The target is a bacterial Hedgehog/Intein (Hint) domain-containing protein: MPLQNRVNPFGNLHAVQARGTLLGNRGRLHDADKTIVRAWKTKAWVTCSLEYVDIQRTIFSPDSYSELFFLDEATAFAAGHRPCGSCRNRRYREFKVKWLAANPGLVTGENPSIAAIDRVLHAERTAQSGDKVTFKAAIETLPFGTIIEQDGATFLVGEEELLPWSFYGYSQPPALLPEDGTSVTVLTPASIVRLFQQGFRPEIHETASSASSLHTM

The starting design is a 71-residue minibinder with three helices: MEEDELNVEEEDTVFDFQAAGFPLSVFKDEKEFAKFVKKAFKKNGIEAKDSFEEFKKFVIKALDKYLEEYE

The site centres on the target loop from R82 to S86, along with helical residues from N89 to K96 and the stretch from N111 to R119. The binder's first helix lies across these segments. Its second helix reaches target S86, N89, Y52 and I55, while the end of its third meets target K43, A44, A115, D118 and R119. All structures and effects described here come from computational prediction, not from measurement.

## Step 1: G21E

What happens when G21E puts a glutamate in the loop after the binder's first helix? Predicted binding is greatly reduced, and the swap is dropped. The glycine only grazes target R57 and Y65, yet with glutamate the binder cannot be placed reliably. This loop may need glycine's small size or backbone freedom.

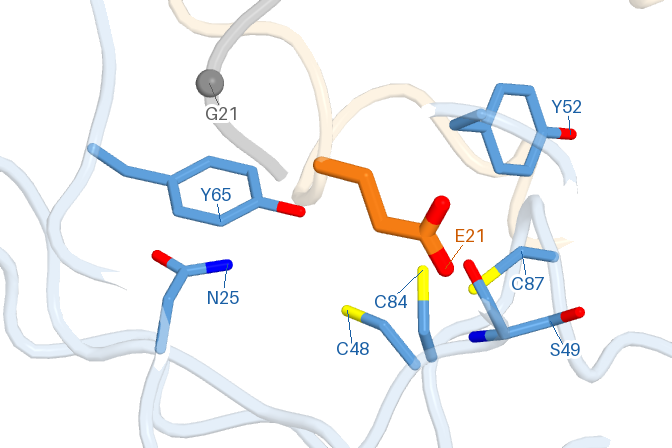
G21E is overlaid on the earlier pose near target Y52, Y65 and C84, with the old side chain gray, the new one orange and target residues blue. Only one of the repeated predictions is pictured each time, with dashes for its possible hydrogen bonds; a bond that most other predictions lack is treated as absent in the text.

## Step 2: F17I

How does F17I, in the first helix, compare with the start? It is predicted to bind far more tightly and becomes the parent sequence, on which further swaps are made. Phenylalanine rests against target Y52, whereas isoleucine just brushes target S86. The contacts do not explain the gain, though a smaller hydrophobic side chain may let the helix settle better.

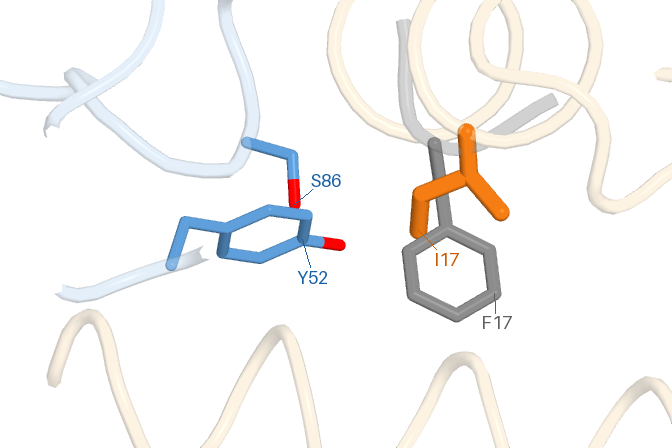
F17I is shown with target Y52 and S86.

## Step 3: F22S

What does F22S do in the loop following that helix? The calculation strongly disfavors it, so the parent sequence stays. The phenylalanine lightly touches target Y52, R57 and Y65, and serine leaves the binding position uncertain. The ring may supply nonpolar cover or support the loop in a way that a small polar group cannot.

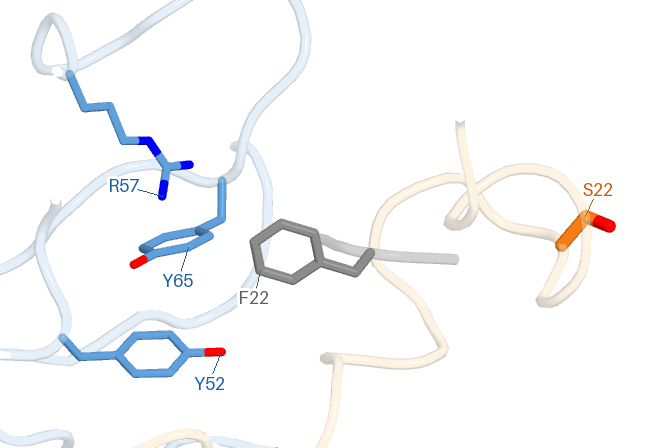
F22S is overlaid on the earlier pose beside target Y52, R57 and Y65.

## Step 4: L63Y

Does L63Y, in the third helix, make a difference? Predicted binding is improved, and the swap is carried forward. Neither leucine nor tyrosine keeps contact with the target, so the benefit is presumably indirect, perhaps through packing among the binder's helices.

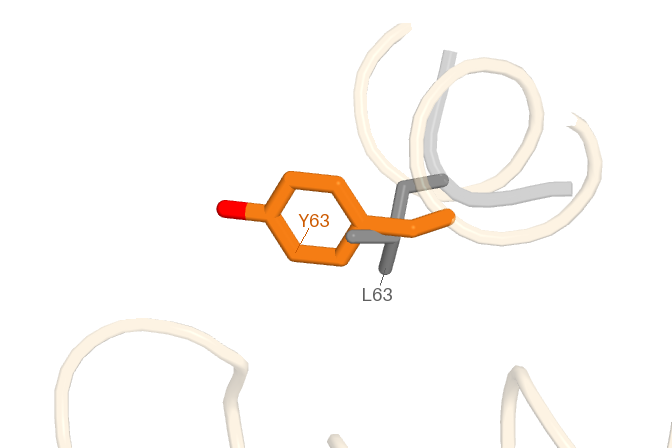
L63Y is shown with no target residue close enough to draw.

## Step 5: N44E

What follows when N44E adds a charge to the second helix? The variant is predicted to bind much more weakly and is set aside. Asparagine hydrogen-bonds to the backbone of target S86 and leans on target N89, while glutamate yields no dependable complex. Being longer and unable to donate a hydrogen bond, glutamate probably cannot stand in for the amide.

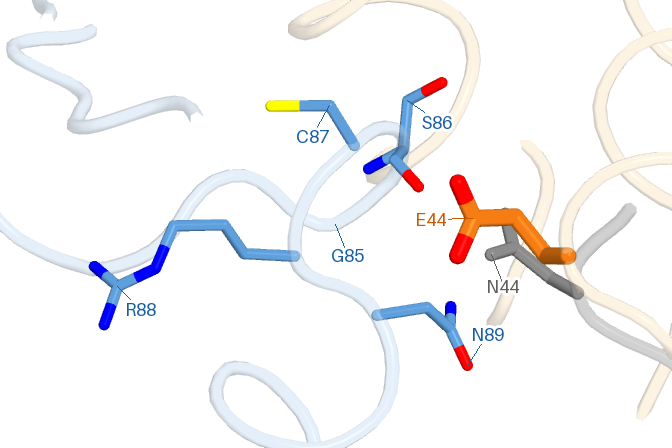
N44E is overlaid on the earlier pose near target S86, R88 and N89.

## Step 6: A40I

How does the second helix take A40I? Predicted binding is essentially unchanged, and the parent sequence keeps alanine. Both side chains skim target S86. Elsewhere, binder A20 gains contact with target Y52 while binder T13 loses its packing against target S86, changes that may offset each other.

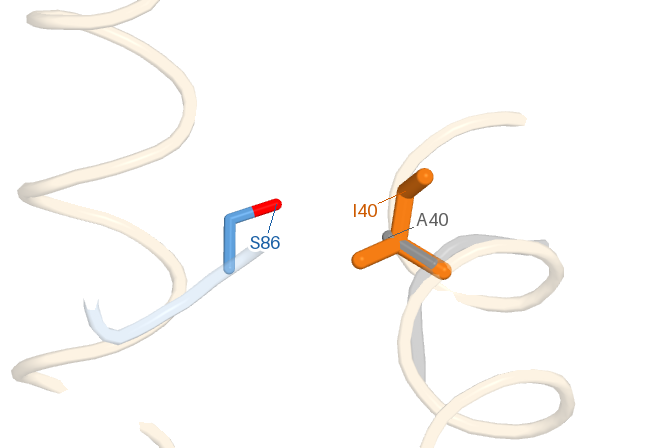
A40I is shown beside target S86.

## Step 7: G21M, F22A and Y70F

What is the joint effect of G21M and F22A in the loop and Y70F in the third helix? The predicted effect is strongly negative, and none is kept. In the parent sequence, binder G21 grazes target Y65 and binder F22 rests on target Y52. Binder Y70 lies against target K43, A44, A115 and D118, hydrogen-bonding to the last.

The variant has no trustworthy placement. Phenylalanine lacks the hydroxyl for that hydrogen bond, but steps 1 and 3 suggest that the loop swaps could account for the loss by themselves.

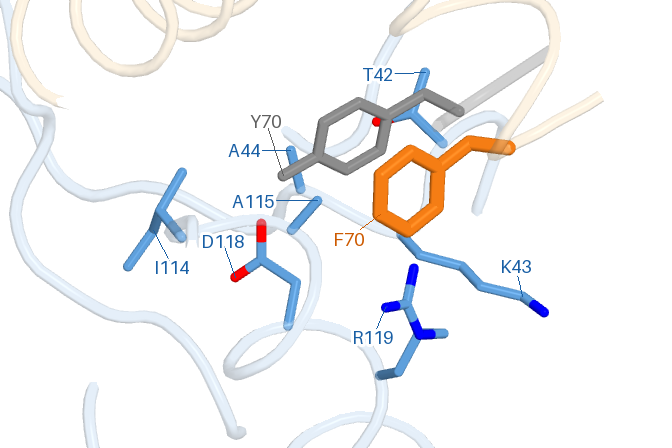
Y70F is shown among target K43, A44, A115 and D118.

## Step 8: F15L, I17E and A20G

How does the first helix respond to F15L, I17E and A20G together? They are predicted to weaken binding sharply and are discarded. Beforehand, binder F15 sits against target A115, binder I17 brushes target S86, and binder A20 skims target N25 and Y65. Afterward, the model cannot settle on a complex. A charge at a hydrophobic position or a helix-loosening glycine could be responsible, but no swap is isolated.

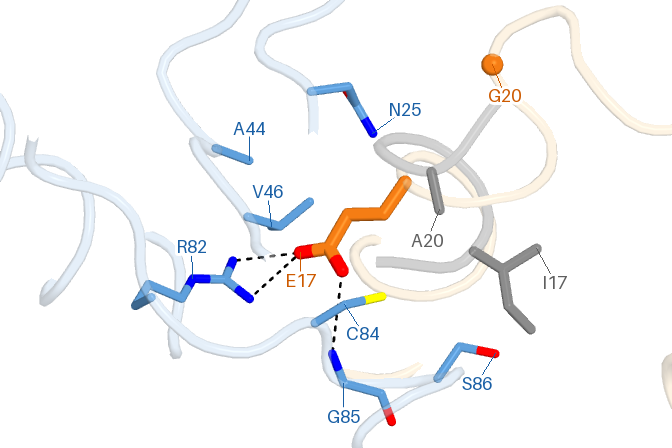
I17E and A20G are shown with target N25, R82, C84 and S86.

## Step 9: E9Q, G21N and F22E

What about E9Q in the first helix, combined with G21N and F22E? Predicted binding falls steeply, leaving the parent sequence in place. There, binder E9 touches target R93 and hydrogen-bonds to target N111, while binder G21 and F22 lie by target Y65 and Y52, respectively. The variant's contacts are too uncertain to read. The result fits the loop's earlier sensitivity, although the three effects cannot be separated.

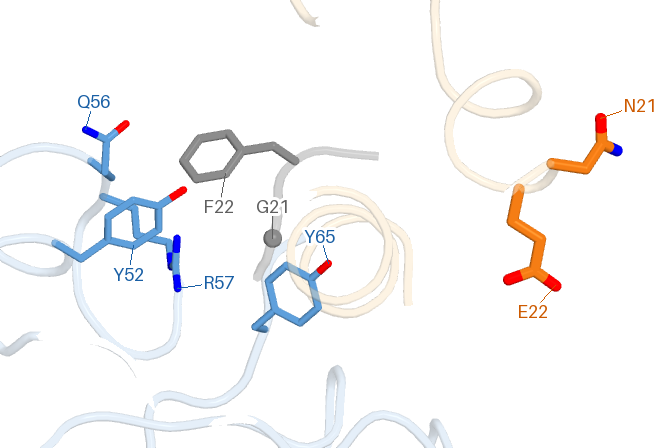
F22E and G21N are overlaid on the earlier pose near target Y52, Q56, R57 and Y65.

## Step 10: E2K

What comes of reversing a charge near the binder's N-terminus with E2K? The predicted effect is about neutral, and the swap is not adopted here. Neither residue has a lasting contact with the target, which is consistent with the charge mattering little.

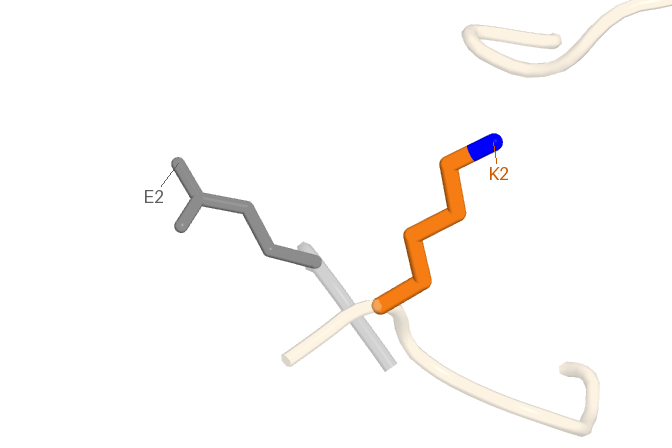
E2K is shown with the old binder laid onto the new pose and no target residue near enough to draw.

## Step 11: E2K, A40I and F58K

What if E2K and A40I come together with F58K in the third helix? The combination is favored by the calculation, and all three enter the parent sequence. Binder positions 2 and 58 have no steady partner on the target before or after. Position 40 still skims target S86, and binder T13 again loses its packing there.

These contacts do not account for the gain. F58K is the new ingredient, but it is never tested alone and may depend on the other two.

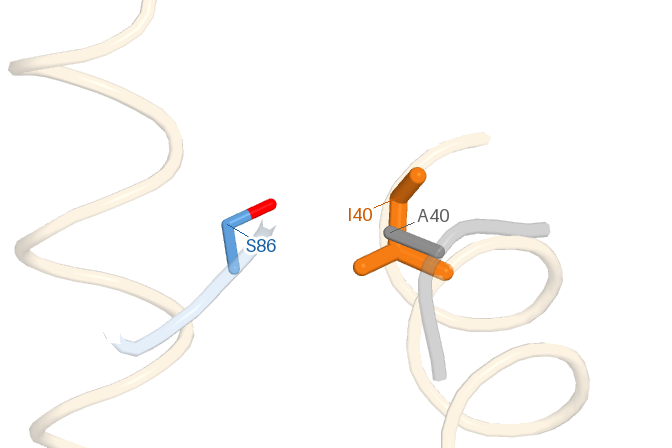
A40I is shown next to target S86.

## Step 12: E9S

Does shortening a first-helix side chain with E9S matter? Predicted binding stays about level, so glutamate remains. Its hydrogen bond to target N111 gives way to one between serine and target R93, and binder D12 loses its packing against target S113. The bond to N111 appears dispensable.

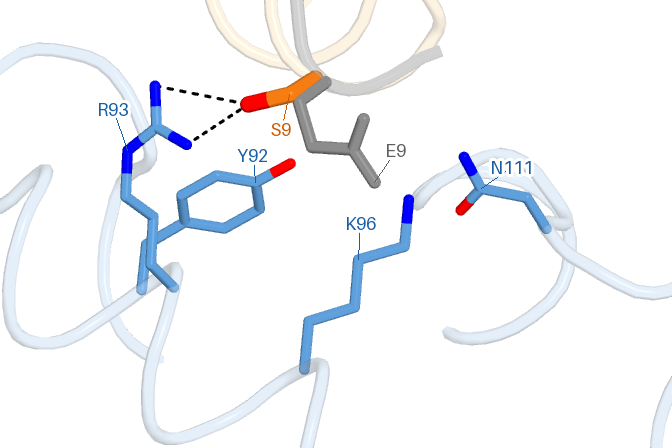
E9S is shown with target Y92, R93, K96 and N111.

## Step 13: A48V

What does A48V do in the loop after the second helix? The calculation shows no clear preference, and the parent sequence stands. Neither residue steadily engages the target. Binder A20 and F22 gain packing against target Y52 as binder F15 loses it at target A115, apparently an even trade.

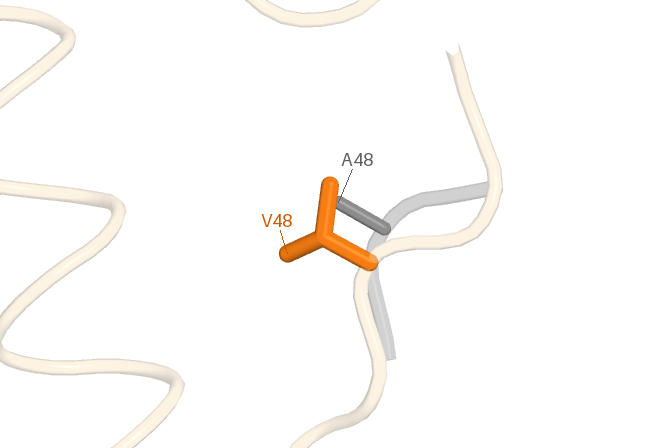
A48V is shown with no target residue within drawing distance.

## Step 14: D12M

How does the design fare with D12M in the first helix? It is predicted to bind far more weakly, so aspartate is retained. The aspartate forms a salt bridge with target K96, hydrogen-bonds to target Y92 and the backbone of target I114, and nestles against target Y92, S113 and I114. With methionine, no convincing complex emerges. An uncharged, largely nonpolar side chain probably leaves those polar partners unsatisfied.

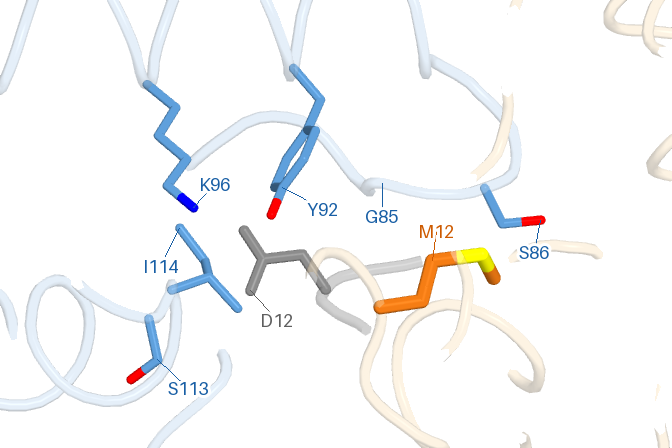
D12M is shown among target Y92, K96, S113 and I114.

## Step 15: E9A

What happens when E9A trims the side chain to a methyl group? Predicted binding hardly moves, and the swap is left out. The hydrogen bond to target N111 disappears, alanine only brushes target Y92 and R93, and binder D12 again loses its packing against target S113. As with serine, the glutamate seems to be little missed.

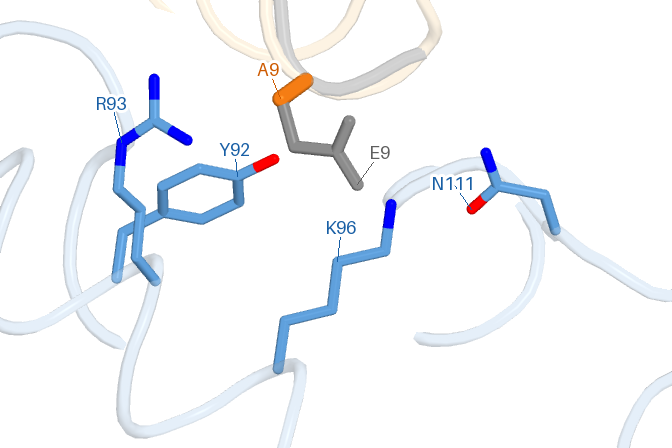
E9A is shown near target Y92, R93, K96 and N111.

## Step 16: V8L, E9D and A19I

How do V8L, E9D and A19I act together along the first helix? The set is heavily disfavored by the calculation and is not carried forward. In the parent sequence, binder V8 rests on target N111, binder E9 hydrogen-bonds to it, and the backbone of binder A19 hydrogen-bonds to target N25. The variant cannot be positioned with confidence. Since position 9 tolerates serine and alanine, added bulk at 8 or 19 is a plausible cause, though aspartate is not ruled out.

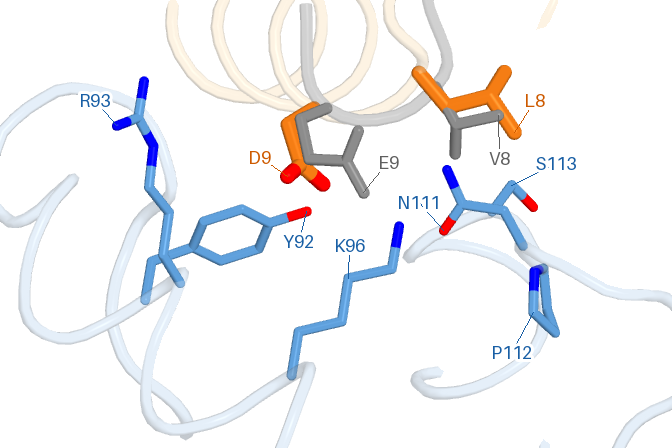
E9D and V8L are shown with target R93, K96, N111 and S113.

## The design and its target

The best design overall comes from step 11. It carries E2K, F17I, A40I, F58K and L63Y, and is predicted to bind far more tightly than the start.

Its sequence is: MKEDELNVEEEDTVFDIQAAGFPLSVFKDEKEFAKFVKKIFKKNGIEAKDSFEEFKKKVIKAYDKYLEEYE

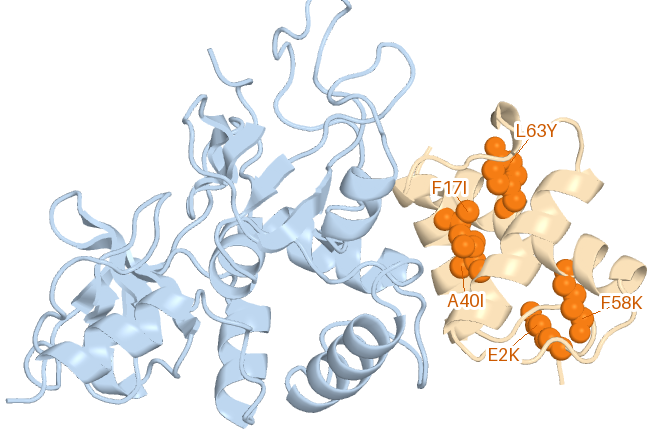
The whole final complex is shown with the target pale blue, the binder pale orange and the side chains that differ from the start as orange spheres.

The predictions favor a binder with short, well-placed polar side chains. Binder D12 meets target Y92, K96 and I114, and binder N44 meets the backbone of target S86. Binder T13 hydrogen-bonds to target G85 and N89, while binder D16 and E69 form salt bridges with target R82 and R119, respectively, although these three binder positions are never varied. The aromatic binder residues F15 and Y70 cover target A115, with the tyrosine also hydrogen-bonding to target D118.

Around that core, the calculation prefers isoleucine to phenylalanine at binder position 17, along with glycine at 21 and phenylalanine at 22, despite their modest contacts. It also favors tyrosine at 63 and the combination of K2, I40 and K58, all with little or no target contact, and it accepts serine or alanine at 9. The predictions argue against a nonpolar replacement for binder D12, a glutamate in place of N44, a side chain added at G21, or the loss of the ring at F22.